# Shaping a nanobody against a Fervidicoccus sulfur carrier

The target is the sulfur carrier subunit of molybdopterin synthase from Fervidicoccus, or possibly one domain of it. The binder is a nanobody (VHH), with binding loops CDR1, CDR2 and CDR3.

Target sequence: MGADALKIRIRAFGLVKDLTGWDEKEEEVEDDLSVGELMRRIEFYYMRGARSEGLIVLVNGKRAPENQALKEGDEVAIIPPPSGG

Starting nanobody: QVQLVESGGGLVRPGGSLRLSCAASGSTFNINLMGWYRQAPGKQRELVARINDDGDTFYADSVKGRFTISRDNAKNAVYLQMNSLKPEDTAVYYCNAINPNRPLYAYWGQGTQVTVSS

Predicted complex (target, then binder):
């Protein structure tokens, strides 16, 4: 348990849910973690290294650039691209 | 709480070698992934190498064949042997570690400076 941990909520949809094995998960991350690095960790740890191209990442309902820093209480939605792409 | 301390950085001429060390300490050791990252001025931190508890390794393309990561589970330590160093390797090198209980939370060290210059 880290004194500086941020608590965030991650929601997985569609094939992302299938790969992670969960549809929603509360997680702790360190300060100043970017959306891009968070996604690399999720892909590595929860998606078994599978790369899902075209994933849509929303933070609190809005598209987020890779360099956006996460904040306490952020809700991160990971949405696969539409079928056919 | 896990604390990481890096050591072994310094100034070296091109073609030289350095060995970085990172020791993990704290109340509980259960670390399944340790790694080395680096950050040059004005650039984003990048992965250099990582090693899991089974000994499987990964290397960035820029360091393959020159750098070797290893770990000593009894000491909770990870090492980076850096050979054939180039000026482009100049950066602050950071050790990190992930406990599987918090798989999206990385513990980071303070960093150690590596400078490769004539």

The target site includes an acidic strand, E27 to V29, the loop residue E30 just after it, and a helical stretch from E37 to Y46 that mixes charged, aliphatic and aromatic side chains.

All structures and changes in binding here come from computation, not measurement. Each step makes substitutions in the working design, the best nanobody so far, and is compared with it. Numbering runs sequentially along each chain, not by an antibody scheme.

## L33A and I98S

Would L33A with I98S hurt how this binder sticks to the target?

Prediction: No, likely no real effect. L33 in CDR1 rests against target F44 and Y45, and I98 in CDR3 against target Y45. The shorter replacements make no steady contact, and binder W108 stops packing on target E30. Binder N52 reaches target F44, however, and binder Y105 gains a backbone hydrogen bond to target E28, which may compensate. Neither substitution is kept.

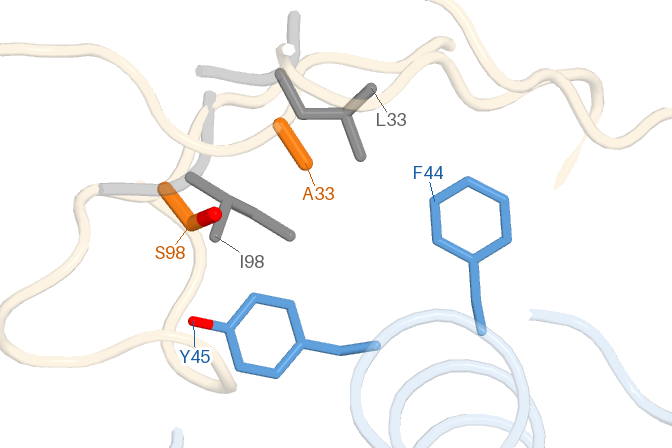
L33A and I98S near target F44 and Y45, with old side chains in gray, new ones in orange and target residues in blue. Each close-up shows one of several predicted models, with close polar atoms joined by dashes; the description keeps to bonds found in a majority of the models.

## R102V and Y105T

With R102V and Y105T, is binding tightened or loosened?

Prediction: Greatly loosened, by the look of it. In CDR3, R102 forms a salt bridge with target E28, while Y105 lies across target A5, E28, V29 and E30. Valine has no charge and threonine no broad ring. The variant has no reliable placement on the target, and either loss could be responsible. Both substitutions are dropped.

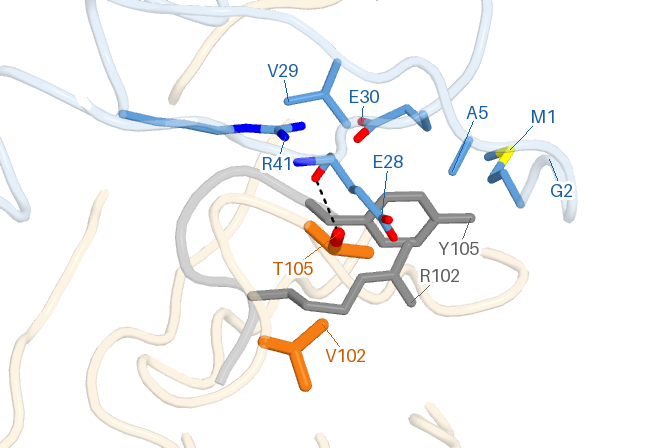
R102V and Y105T beside target A5, E28, V29 and E30.

## P103Y

Would you expect P103Y to help this binder engage the target?

Prediction: No, it should hinder engagement severely. P103 in CDR3 nestles against target Y45 and Y46. With tyrosine, no convincing complex emerges, perhaps because the loop needs proline's compact, backbone-restraining ring. Proline stays.

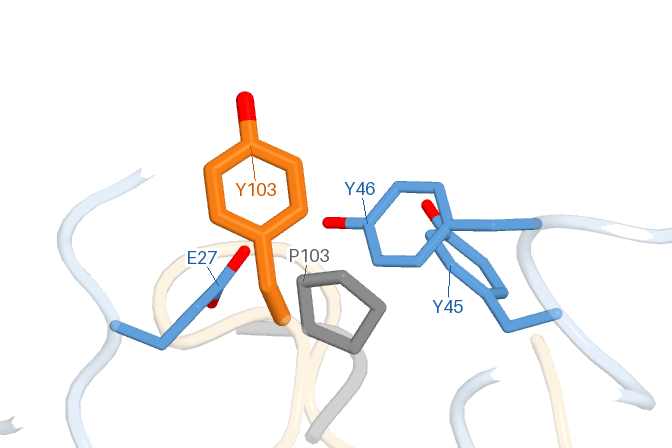
P103Y with target E27, Y45 and Y46.

## P103A and A106T

How do P103A and A106T alter the way the binder recognises the target?

Prediction: Recognition worsens sharply. Alanine removes the proline ring from target Y45 and Y46. Threonine adds a branched side chain where CDR3's A106 hydrogen-bonds to target E30 through its backbone. The binding arrangement becomes uncertain, the two effects cannot be separated, and the pair is discarded.

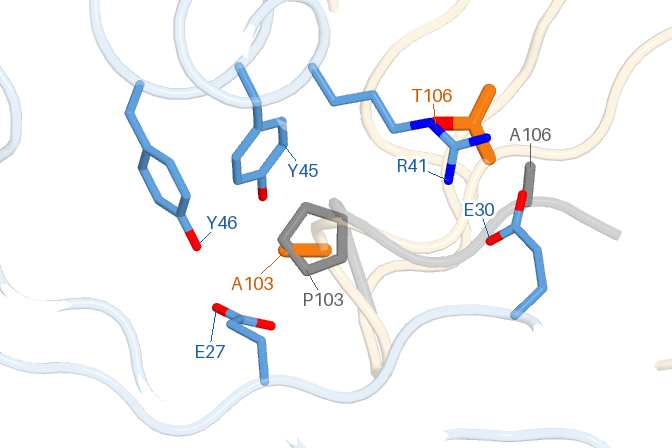
P103A and A106T among target E30, R41, Y45 and Y46.

## L104S and Y105W

Would L104S with Y105W hurt the binder's hold on the target?

Prediction: Yes, it is expected to hurt badly. L104 in CDR3 reaches between strand and helix, touching target E27, L38, R41, I42 and Y46, with a backbone hydrogen bond to R41. Serine could fill little of that space, while tryptophan enlarges the neighbouring ring along the strand. No dependable pose remains, so neither is adopted.

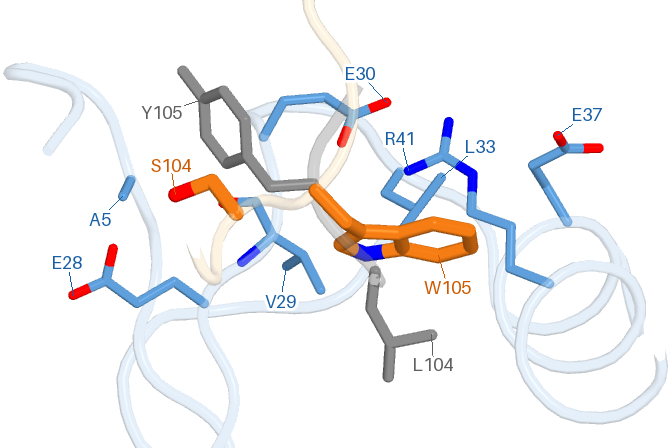
L104S and Y105W, overlaid on the earlier design's pose, near target E28, V29, E30 and R41.

## R50Q

With R50Q, is binding to the target tightened or loosened?

Prediction: Tightened, by the look of it. R50 in CDR2 lies against target F44, whereas glutamine only grazes target E37, R40 and F44. Binder N52 picks up target F44, and binder P103 loses target Y46. Removing a positive charge near target R40 may ease repulsion, though the contacts do not establish this. R50Q joins the working design.

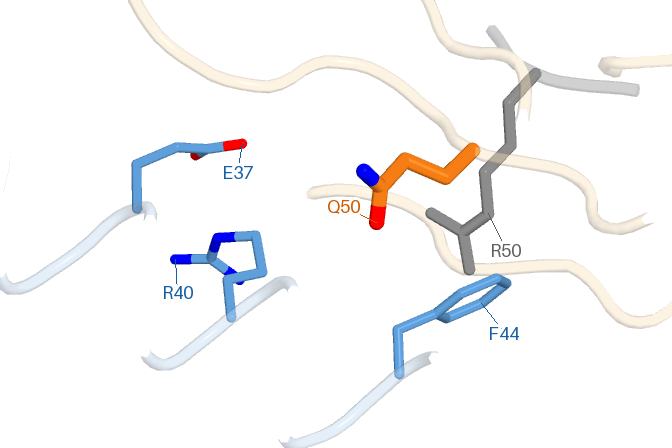
R50Q facing target E37, R40 and F44.

## N52W and D56E

Would you expect N52W and D56E to help the binder engage?

Prediction: No, engagement seems unaffected. In CDR2, position 52 trades target F44 for target Y45 and R48. D56 only brushes target F44, but the longer glutamate forms a salt bridge with target R48. Binder P103 regains target Y46, while framework L47 loses target R40. The gains and losses may cancel, and the working design stands.

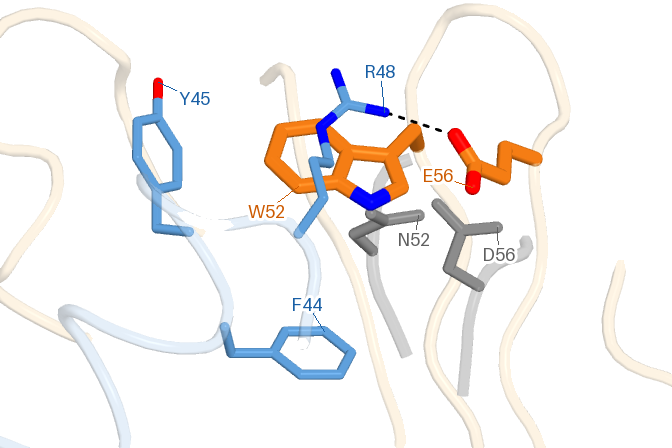
N52W and D56E with target F44, Y45 and R48.

## I51L and Y105D

How do I51L and Y105D alter recognition of the target?

Prediction: Recognition becomes much worse. I51 in CDR2 hardly meets target F44, and leucine is chemically similar. Aspartate at 105 replaces an aromatic ring with a negative charge beside target E28 and E30. That seems the likelier reason the variant finds no clear pose, but it is not isolated. Neither is retained.

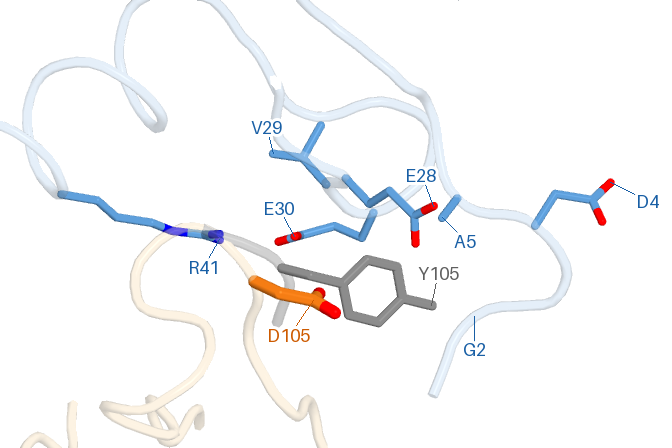
Y105D near target A5, E28, V29 and E30.

## Q50R and Y105K

Would Q50R with Y105K hurt how the binder sticks?

Prediction: Yes, it should hurt considerably. Arginine returns in place of the lightly touching Q50, and lysine replaces the tyrosine on the target's strand. The complex can no longer be modelled with confidence. Since this is simply the starting nanobody plus Y105K, the lysine is implicated: a complementary charge apparently cannot replace the ring's packing. Q50 and Y105 stay.

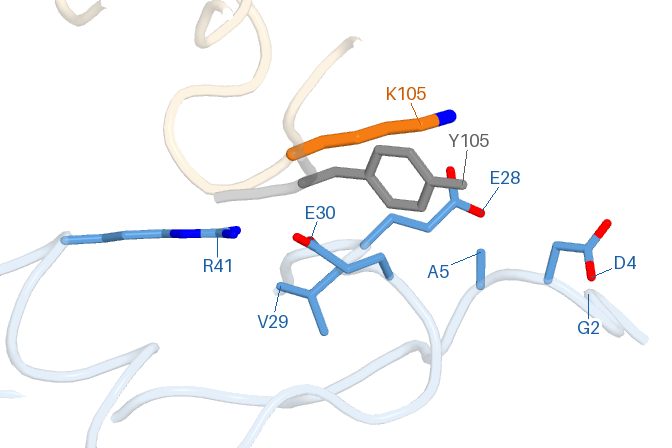
Y105K beside target D4, A5, E28 and E30.

## N52D and Y105K

With N52D and Y105K, is binding tightened or loosened?

Prediction: Much loosened, it appears. Aspartate puts a charge where N52 meets target F44, and lysine again removes the ring from the strand. No trustworthy arrangement results. Y105K could account for this, leaving the effect of N52D unknown. Both are set aside.

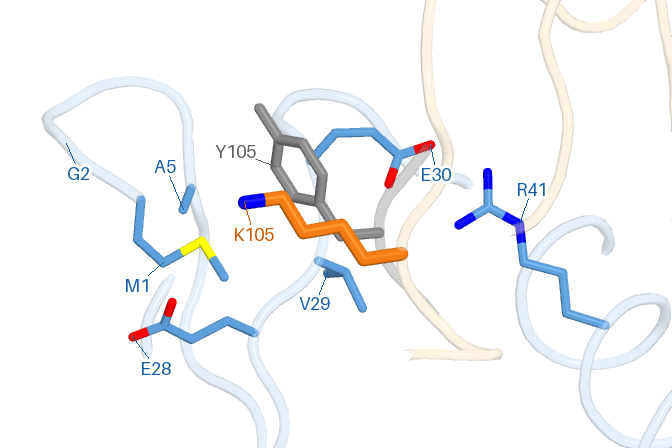
Y105K with target A5, E28, V29 and E30.

## L104Q

Would you expect L104Q to help the binder engage the target?

Prediction: No, it should be a major hindrance. Glutamine is close to leucine in size, but brings a polar amide to the space lined by target L38, I42 and Y46. The pose becomes unreliable with this substitution alone, suggesting that the spot needs a nonpolar occupant. Leucine remains.

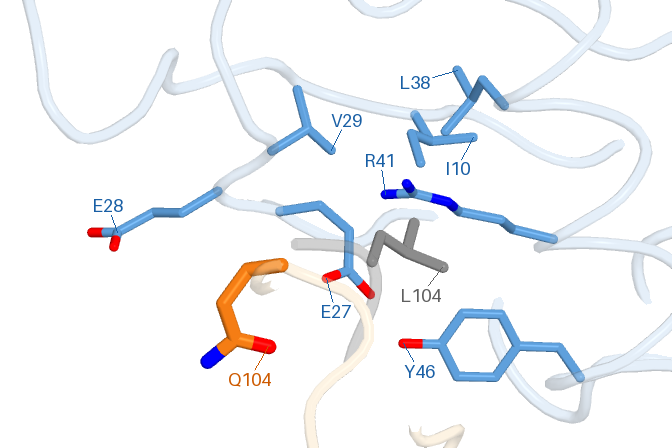
L104Q among target E27, L38, R41 and Y46.

## R102G and L104V

How do R102G and L104V alter the way the binder recognises the target?

Prediction: Recognition deteriorates greatly. Glycine removes the side chain that pairs with target E28 and makes CDR3 more flexible. Valine is nonpolar, but may be too short to reach target L38 and I42 as leucine does. Either could explain why no convincing pose is found, and neither goes forward.

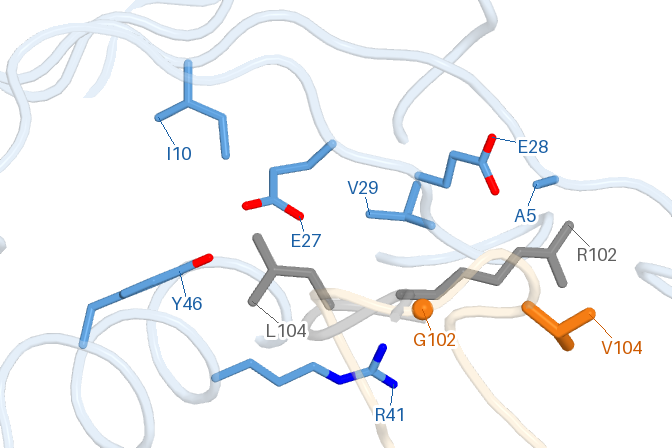
R102G and L104V, superimposed on the earlier design's pose, with target E27, E28, R41 and Y46.

## L33Q and A106G

Would L33Q with A106G hurt how this binder sticks to the target?

Prediction: No, it should help, actually. Glutamine keeps leucine's contact with target F44, and glycine keeps the backbone hydrogen bond to target E30. Binder R45, in the framework, gains a salt bridge with target E37 as binder Y37 loses its hydrogen bond and packing there. Binder N32 also leaves target Y45. The nanobody may be settling into a better fit, though neither substitution can be credited alone. Both enter the working design.

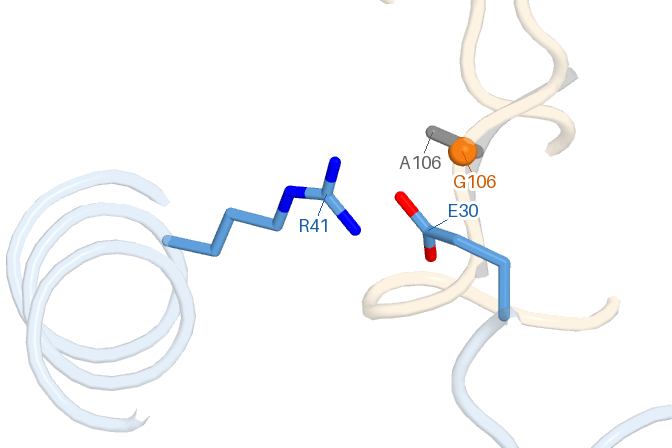
A106G beside target E30 and R41.

## D56S and N99P

With D56S and N99P, is binding tightened or loosened?

Prediction: Tightened, it seems. Neither position 56 in CDR2 nor 99 in CDR3 touches the target steadily, before or after, so contacts do not explain the gain. Proline might brace CDR3, or losing the aspartate's charge might help. Both are carried forward.

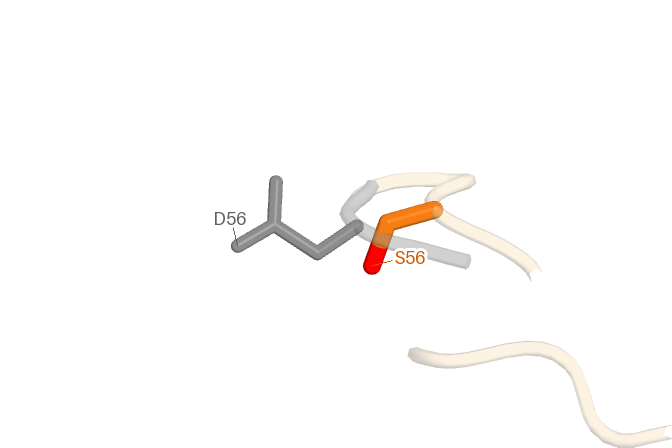
D56S, with no target residue close enough to be drawn.

## G106T

Would you expect G106T to help this binder engage the target?

Prediction: No, it should hinder engagement strongly. Threonine keeps the backbone bond to target E30 and adds packing on target E30 and R41. Binder Y37 returns to target E37, and binder Y105 gains a backbone bond to target E28. But binder R45 loses its salt bridge, binder I98 leaves target R41, and binder L104 leaves target L38. The added bulk may push the loop out of its seat. Glycine stays.

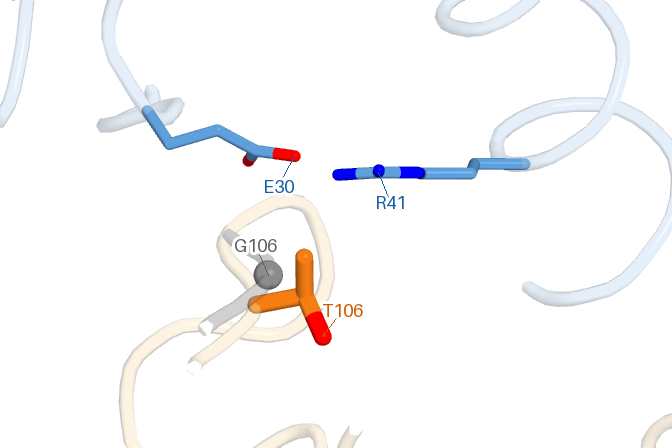
G106T next to target E30 and R41.

## F58E and I98Q

How do F58E and I98Q alter recognition of the target?

Prediction: Recognition worsens substantially. F58 in CDR2 packs against target R40, as aromatic rings often do with arginine. Glutamate could in principle pair with that charge, but touches target F44 instead. Glutamine at 98 preserves isoleucine's contact with target R41. In the framework, Q44 loses target N67 and R45 its bridge to target E37. The cost cannot be assigned to one substitution, and both are rejected.

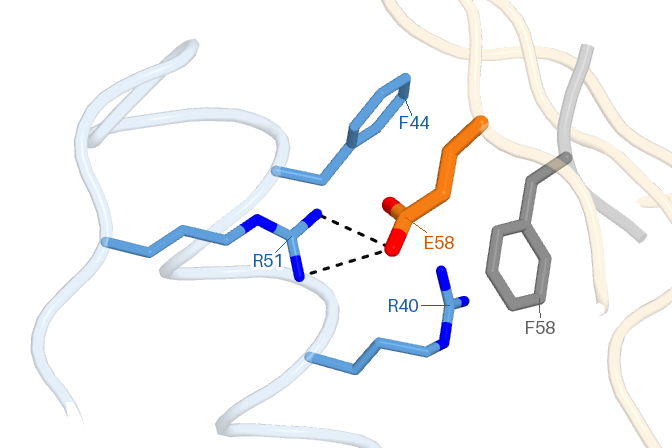
F58E with target R40, F44 and R51.

## G106R

Would G106R hurt the binder's hold on the target?

Prediction: Yes, it is expected to hurt a great deal. The backbone bond to target E30 survives, but arginine presses against target R41, bringing like charges together. Binder Q44, R45 and I98 lose their contacts with target N67, E37 and R41, respectively. Since neutral threonine also fares poorly, crowding probably matters as well as charge. Glycine is retained.

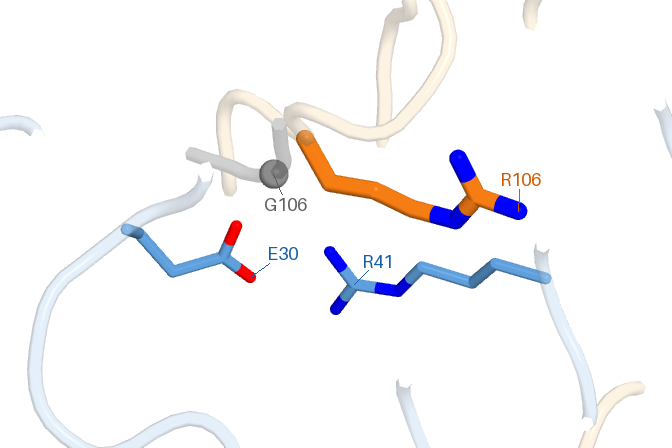
G106R near target E30 and R41.

## F29S

With F29S, is binding to the target tightened or loosened?

Prediction: Seemingly neither. Position 29 in CDR1 has no steady target contact as phenylalanine or as serine, so the interface probably feels little of the change. F29S is not adopted.

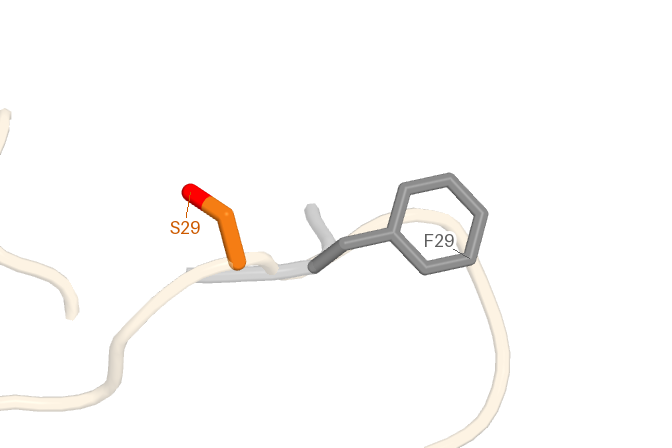
F29S, with no target residue near enough to show.

## The resulting design

The best design carries L33Q, R50Q, D56S, N99P and A106G. It is predicted to bind far better than the starting nanobody, although its modelled interface is only moderately certain.

Final nanobody: QVQLVESGGGLVRPGGSLRLSCAASGSTFNINQMGWYRQAPGKQRELVAQINDDGSTFYADSVKGRFTISRDNAKNAVYLQMNSLKPEDTAVYYCNAIPPNRPLYGYWGQGTQVTVSS

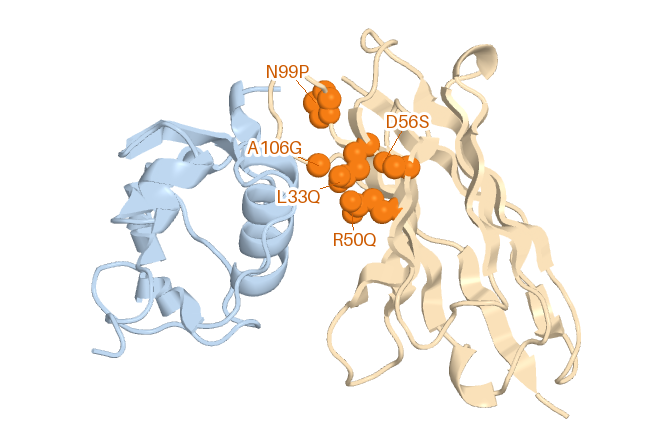
The whole final complex, with the target in pale blue, the binder in pale orange and side chains that differ from the start as orange spheres.

## What this target wants from a binder

The predictions favor an interface carried by CDR3 positions 102 to 106. They point to proline at 103 against target Y45, a nonpolar leucine at 104 reaching target L38 and I42, and tyrosine at 105 along the acidic strand. Arginine at 102 complements target E28, though it is never replaced alone. Position 106 suits a minimal side chain, with its backbone bonding to target E30.

Around this core, the favored design pairs binder R45 with target E37 and hydrogen-bonds binder W108 to target E30. Binder L47 and F58 rest on target R40, I98 on target R41, N52 on target F44 and Q44 on target N67. At binder position 50, neutral glutamine is preferred to arginine.

The predictions argue against tyrosine at 103, a polar residue at 104, trading the ring at 105 for a charge, and bulk or positive charge at 106. They also caution against pursuing extra contacts for their own sake: the modelled gains come from changes around the central packing that leave its side chains in place.